Researcher: The target is a Streptomyces protein of peptidase inhibitor family I36, and the binder is a nanobody.

Target sequence: MSKARLAGTVAAVAAAVALGCGTGTEAQAAAPTSPSAVSPQVTSCPAASGYACFWVNSYRGGTMGKVSGDNPDFRYVHNTSGCTEYPGSWNDCISSVENQGTQCTVFFYSDAQYLGTRHSLSIGDRVNDFSLPSSQGGYNDPNFNDAISSNSWC

Starting nanobody: QVKLQESGGGLVQPGGSLRLSCASSVPLSSIIGMGWYRQAPGKQRELVAGITLDGDTAYADSVKGRFTISRDDAKNTVFLQMNSLTTEDTAVYYCNANRKRGGYRSSYWGQGTQVTVSS

Backbone model:
Amino acid sequence: MSKARLAGTVAAVAAAVALGCGTGTEAQAAAPTSPSAVSPQVTSCPAASGYACFWVNSYRGGTMGKVSGDNPDFRYVHNTSGCTEYPGSWNDCISSVENQGTQCTVFFYSDAQYLGTRHSLSIGDRVNDFSLPSSQGGYNDPNFNDAISSNSWC
Amino acid sequence: QVKLQESGGGLVQPGGSLRLSCASSVPLSSIIGMGWYRQAPGKQRELVAGITLDGDTAYADSVKGRFTISRDDAKNTVFLQMNSLTTEDTAVYYCNANRKRGGYRSSYWGQGTQVTVSS
């Protein structure tokens, strides 16, 4: 338990009233590391959200970004702090993807302007590691790691 | 299914111009992105210029201001106008196209056309 630097709190005013007690400094068995005030590991792509989601690392690791339309150049996709590259874009740093679109397949391209190698992802599907065989949910394409530079929808 | 045929390459002096053409066997309205790559001996293939179905264009830094990509939908052809050529532009130039829809085999490459810039 807890202490903690001062969680303000709080192992918290833990009295029995579940109402109004949210002094969350604490309890349950499981979260061991300091909870970051940021949730940089937002790993969940909202189901049926209309987005294609993508992550800096394989297996939905690291920062997540998302798009809902066609983007000819991921250097200009800035909806979160994804890559460490200047100017904070999503170009060439994506290692896993998920399609929570509601209408159709999303396509990812290795170069801007929808050029280069193309891979597809059906609604509801995810690729955790681009190097895996397609029978294991990959693209059998290790060179696609950190290569995505544009996307379009079917 | 899609065949791309490049033409217009050849030998030219430094400072000269060439115009490459890439004719597509399918309407350009079915192609989401089309463009040119080049590969010099011993180097990796690099993107030179691209044009999308919407007409959005992009260029490699080394060719900006000298090369212009354009499309003619009636002729199913994309052009690369190359001006102020230097010896560093010597390469095989390849056309690439990706279809707007379709399955896994939606990316197509031409066989290439040689551009040689020498005095």

How does it sit?

Modeller: Every structure and binding outcome here is a computational prediction, not a measurement. Numbering runs sequentially along each chain, without an antibody scheme. The nanobody lies along the target's loop from D111 to G116. Its framework Y37 hydrogen-bonds to target D111, CDR2 meets target Q113, and CDR3 bonds to the loop's backbone and to target R118 beyond it.

Researcher: Call the best design so far the parent sequence. How do G33Y, A58V and S106Q look for binding?

Modeller: Poor; predicted binding deteriorates sharply, with no reliable pose. In the parent, G33 in CDR1 skims target Q113, Y114 and L115, A58 in CDR2 rests against target Q113, and S106 in CDR3 hydrogen-bonds to target R118. All three grow, so crowding is plausible, but no single mutation can be blamed.

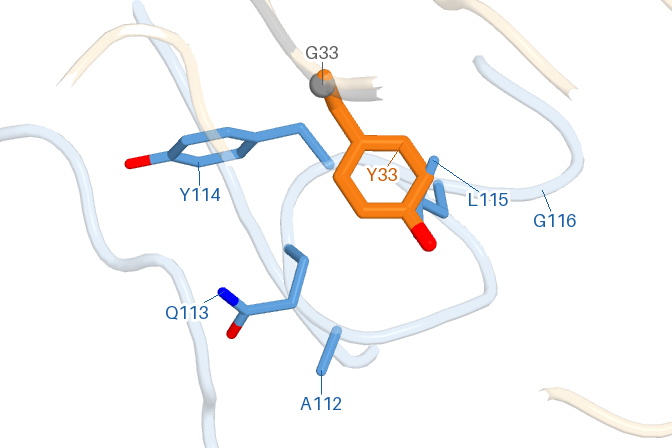
G33Y overlaid on the parent's pose near target Q113, Y114 and L115, with the old side chain gray, the new one orange and target residues blue. Here and below, any dashes link polar atoms that lie close in one sampled model; the text counts only contacts that most of the models share.

Researcher: Do I32Y and A58L improve complementarity with the target?

Modeller: No, predicted binding worsens greatly, and the nanobody has no clear placement. Its I32 in CDR1 lies against target Y109 and Y114. Either tyrosine fits badly there or leucine is too large beside target Q113; this round cannot separate them.

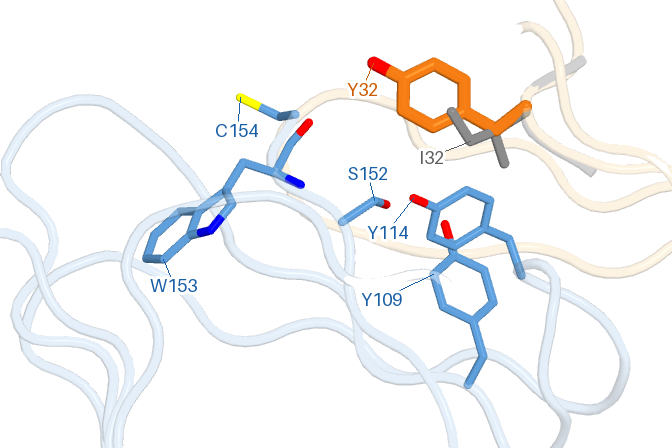
I32Y overlaid on the parent's pose near target Y109, Y114 and W153.

Researcher: Estimate whether G33Q and D56R improve, impair or maintain binding.

Modeller: They likely impair it severely, leaving the pose uncertain. The binder's D56 in CDR2 bonds to target Q113 through its backbone, which arginine could also do. That points tentatively to crowding at position 33, though the charge reversal may matter.

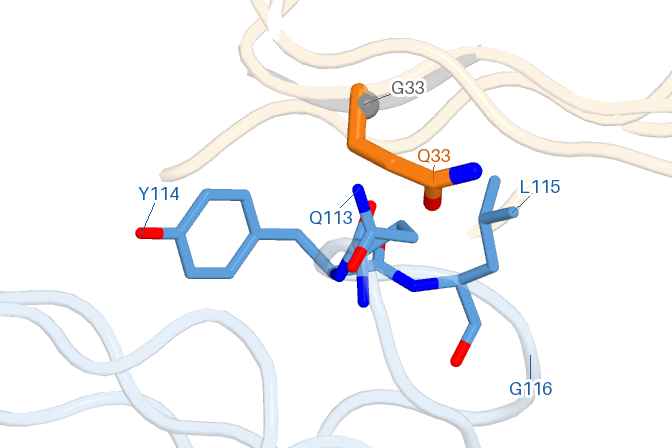
G33Q overlaid on the parent's pose beside target Q113 to G116.

Researcher: How do G33E, N98Y and R101H look?

Modeller: Poor; predicted binding falls steeply, and no dependable complex emerges. In CDR3, R101 only grazes target R118 and C154, whereas N98 touches target Y109 and hydrogen-bonds to the backbone of target Y114 and G116. Tyrosine probably cannot reproduce those short amide bonds, and glutamate adds bulk and charge beside the loop.

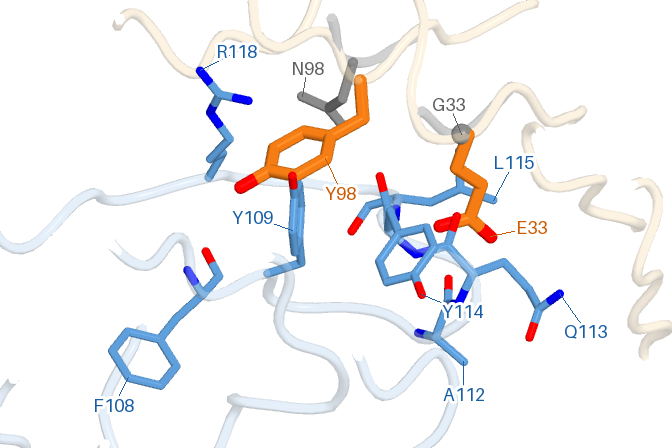
N98Y and G33E overlaid on the parent's pose near target Y109, Y114 and L115.

Researcher: Do G33L and Y104T improve the fit?

Modeller: No, computed binding is far worse, with the placement unresolved. Threonine removes the CDR3 ring lying against target H119. Aromatic, polar, acidic and aliphatic replacements for binder G33 have now all fared badly, suggesting little room there, although each came with other mutations.

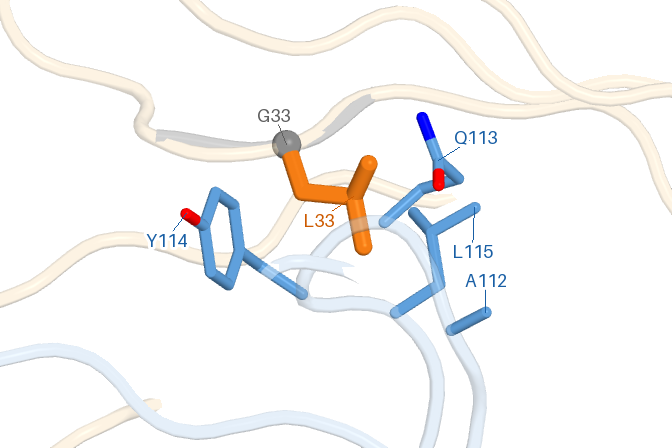
G33L overlaid on the parent's pose beside target A112 to L115.

Researcher: What is your estimate for N98V and R101Y?

Modeller: They likely impair binding heavily; no pose is trustworthy. Valine is near asparagine's size, but its side chain cannot hydrogen-bond to the target's backbone at Y114 and G116. That seems a likelier cause than changing the binder's peripheral R101.

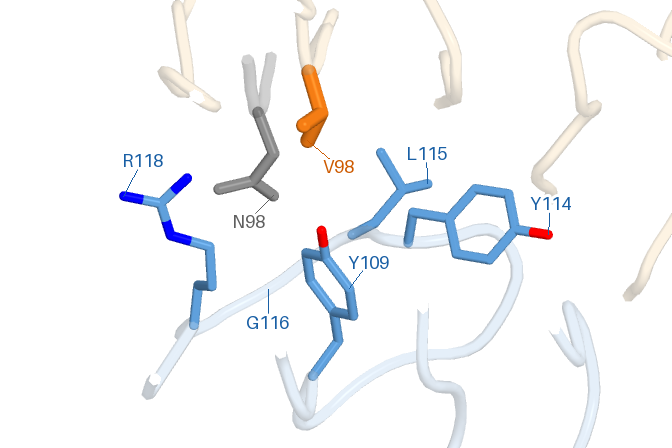
N98V with target Y109, Y114 and G116.

Researcher: How do D56N and N98R look for binding?

Modeller: Poor; predicted binding deteriorates greatly, without a settled pose. D56N is conservative and could keep the backbone bond to target Q113. Arginine at binder position 98 can donate hydrogen bonds, but is probably too long for asparagine's place and brings positive charge near target R118.

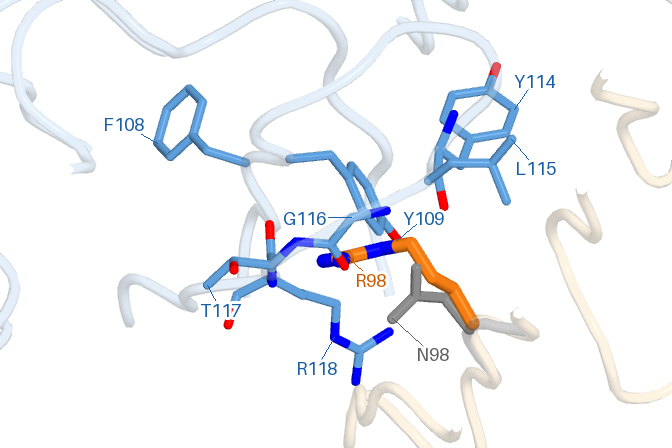
N98R overlaid on the parent's pose near target Y109, Y114 and R118.

Researcher: Do M34V, Y104D and R105H improve complementarity?

Modeller: Yes, predicted binding improves, and this becomes the parent sequence. Where binder Y104 simply leaned on target H119, D104 keeps that contact and hydrogen-bonds to target H119 and S120, including the latter's backbone. Binder R101 also gains a backbone bond to target R118. V34 in CDR1 only brushes target L115, as methionine did, and neither residue at CDR3 position 105 makes steady contact. Aspartate accepting hydrogen bonds on this polar patch is the most visible explanation, though it is not isolated.

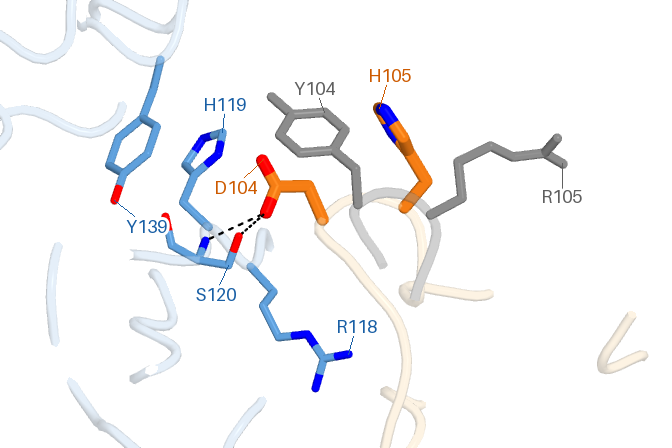
Y104D and R105H with target R118, H119 and S120.

Researcher: Estimate the effect of T57S and N98W on this new parent.

Modeller: Likely a severe impairment, with no credible pose. T57 in CDR2 hardly meets target Q113, and serine is a small change. More suspect is a bulky indole replacing the binder amide that bonds to target Y114 and G116.

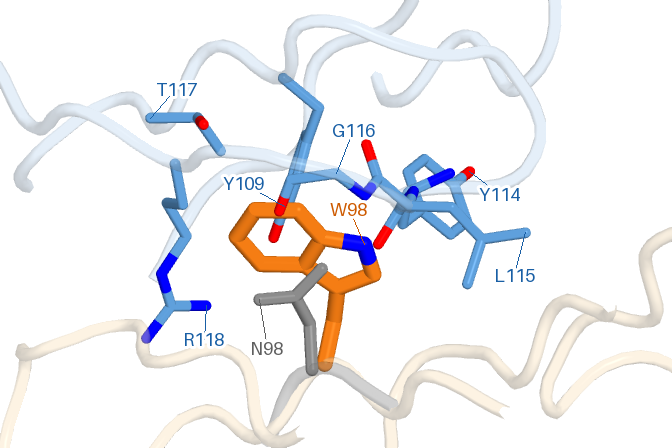
N98W overlaid on the parent's pose near target Y109, Y114 and G116.

Researcher: How do G50N, N98V and R101W look?

Modeller: Poor; computed binding drops far below the parent's, and the pose is indeterminate. Valine again removes the binder's N98 amide. Asparagine adds bulk where G50 in CDR2 skims target Q113 and L115, and tryptophan could disturb binder R101's backbone bond to target R118.

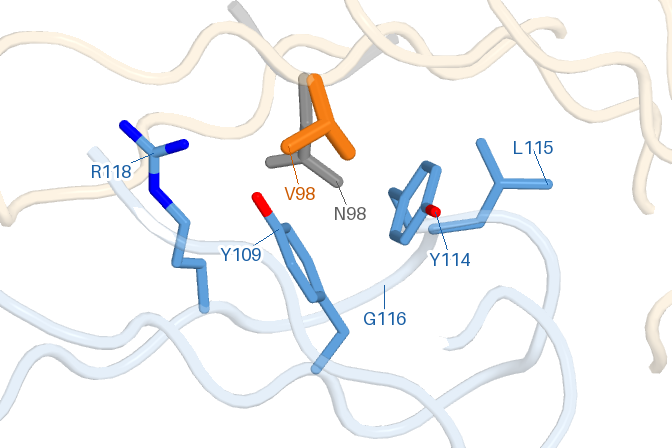
N98V with target Y114, L115 and G116.

Researcher: Do I32Y and S107L improve the fit?

Modeller: Yes, modelled binding improves, and both mutations join the parent sequence. Binder I32 touched target Y114; Y32 keeps that contact and reaches target D70 with a hydrogen bond. In CDR3, position 107 trades serine's bond to the target's G116 backbone for leucine's packing against target L115, T117 and R118.

The pose shifts too. Binder D104 gains a salt bridge with target R118, and binder H105 meets target F107. Binder N98 now hydrogen-bonds to target Y109 instead of packing against it and loses its bond to target G116, while binder R99 loses its backbone bond to target R118. Since I32Y also appeared in round two, that loss may reflect A58L or the different background.

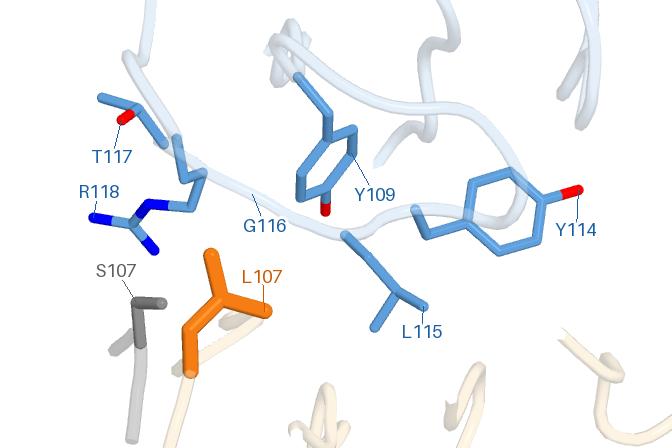
S107L with target L115, T117 and R118.

Researcher: What do you expect from T57V, A58N and G103R?

Modeller: They likely impair binding greatly, and no placement is convincing. The first two alter the binder's surface facing target Q113, again enlarging A58. G103 in CDR3 lightly touches target F107 and C154, and arginine could crowd them or restrict the binder's loop.

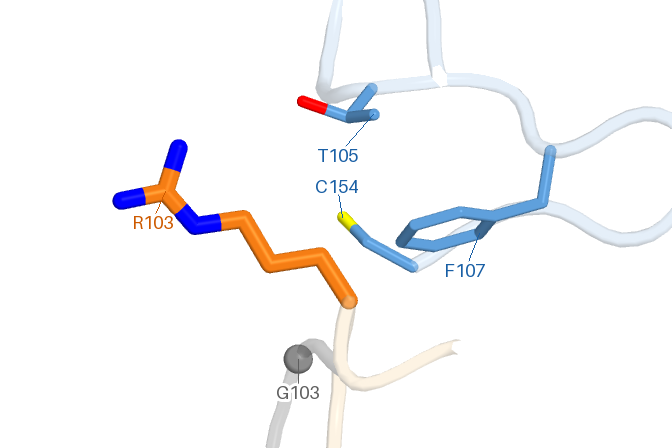
G103R overlaid on the parent's pose near target T105, F107 and C154.

Researcher: How do K100Y and L107F look for binding?

Modeller: Poor; predicted binding declines sharply, with no reliable pose. K100 in CDR3 only grazes target W153 and C154, while binder L107 nestles against target L115, T117 and R118. A rigid ring may not fit where leucine does, but K100Y could also be responsible.

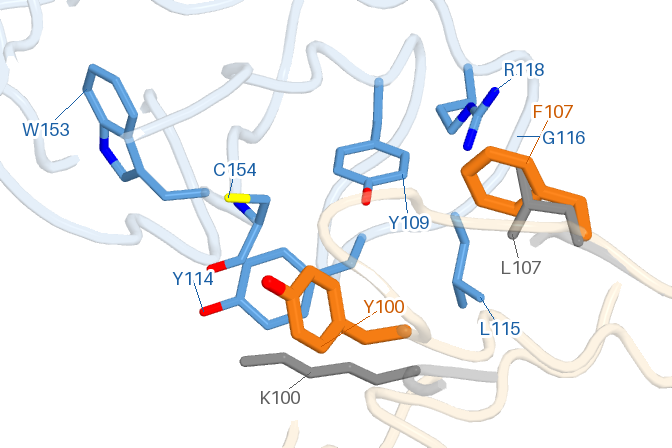
L107F and K100Y overlaid on the parent's pose near target L115, R118 and W153.

Researcher: Do T57Q and G103K improve complementarity?

Modeller: No, predicted binding is much worse and the complex is poorly defined. Binder T57 and G103 have only marginal contacts, with target Q113 and with target F107 and C154 respectively. Glycine allows backbone angles that lysine disfavors, so CDR3 may lose its shape.

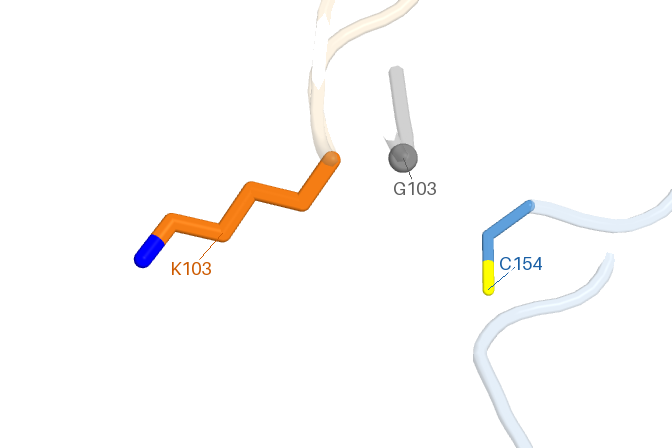
G103K overlaid on the parent's pose near target C154.

Researcher: Estimate the effect of R99Y and R101Y.

Modeller: They likely improve binding, and both enter the parent sequence. Neither CDR3 position holds a steady target contact before or after, so the contacts do not explain the gain. R101Y's presence here does strengthen the suspicion against N98V in round six.

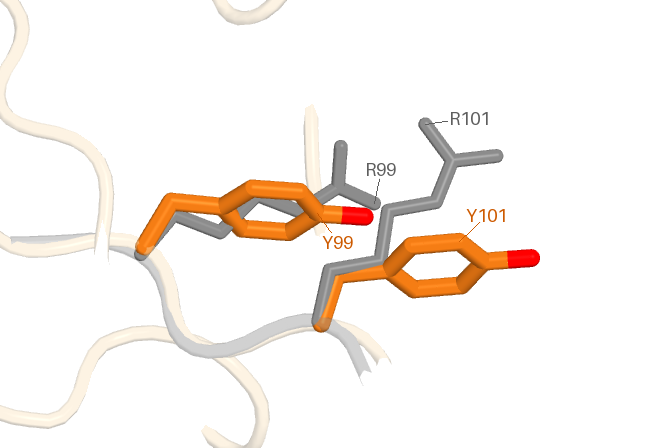
R99Y and R101Y, with no target residue close enough to be drawn.

Researcher: How do A97W and G103L look?

Modeller: Poor; predicted binding deteriorates greatly, leaving the placement unclear. A97 in CDR3 just brushes target L115, and tryptophan may overfill that spot. Binder G103 is also replaced again, this time without adding charge.

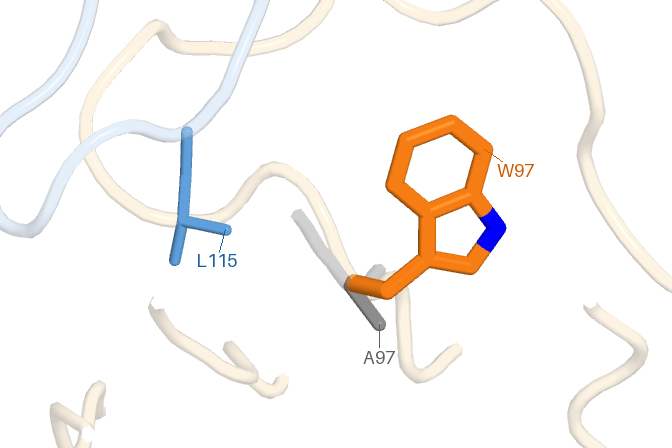
A97W overlaid on the parent's pose near target L115.

Researcher: Do V34L, N98F and G103P improve the fit?

Modeller: No, computed binding worsens greatly, with no dependable pose. Phenylalanine cannot make binder N98's hydrogen bonds to target Y109 and the Y114 backbone. Proline stiffens CDR3, and leucine enlarges a residue skimming target Q113 and L115. Any of these could contribute.

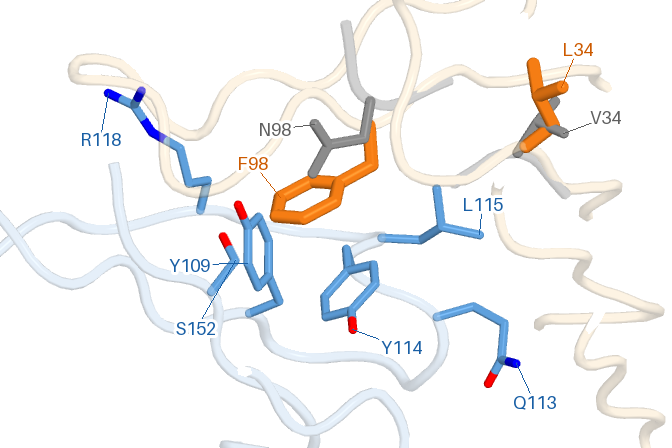
N98F and V34L overlaid on the parent's pose near target Y109, Y114 and L115.

Researcher: Which design is best overall?

Modeller: The one from round fifteen, carrying I32Y, M34V, R99Y, R101Y, Y104D, R105H and S107L. It is predicted to bind far better than the start, with a confidently modelled interface.

Final nanobody: QVKLQESGGGLVQPGGSLRLSCASSVPLSSIYGVGWYRQAPGKQRELVAGITLDGDTAYADSVKGRFTISRDDAKNTVFLQMNSLTTEDTAVYYCNANYKYGGDHSLYWGQGTQVTVSS

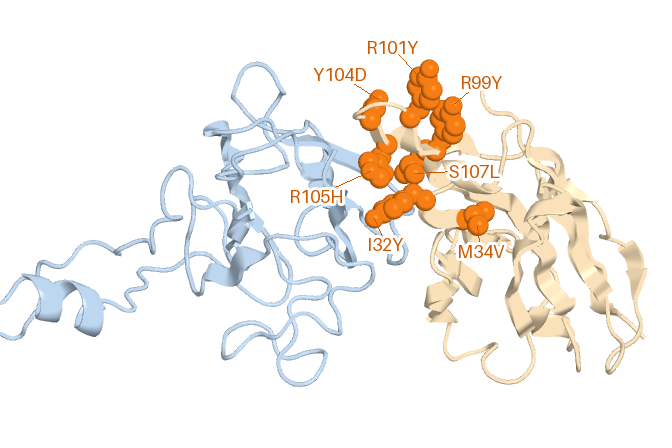
The final complex, with the target pale blue, the binder pale orange and side chains that differ from the start as orange spheres.

Researcher: What does this target want from a binder?

Modeller: The predictions favor a close, hydrogen-bonded fit along the target's D111 to G116 loop. On the binder, Y37 bonds to target D111 and the G116 backbone, N96 to that same backbone, and N98 to target Y109 and the Y114 backbone. Binder L47 touches target D111, while binder T52, D56 and a small A58 hold target Q113.

Around that core, they favor a tyrosine at binder position 32 reaching target D70, an acid at 104 pairing with target R118, and leucine at 107 against target Y109 and G116 to R118. Histidine at binder position 105 suits the mixed aromatic and polar patch, touching target F107 and bonding to target Y109, S152 and the W153 backbone.

They disfavor replacing binder N98, G33 or G103, or enlarging binder A58, although those changes always came with others. A glycine with little contact may still be needed for the space or flexibility it provides.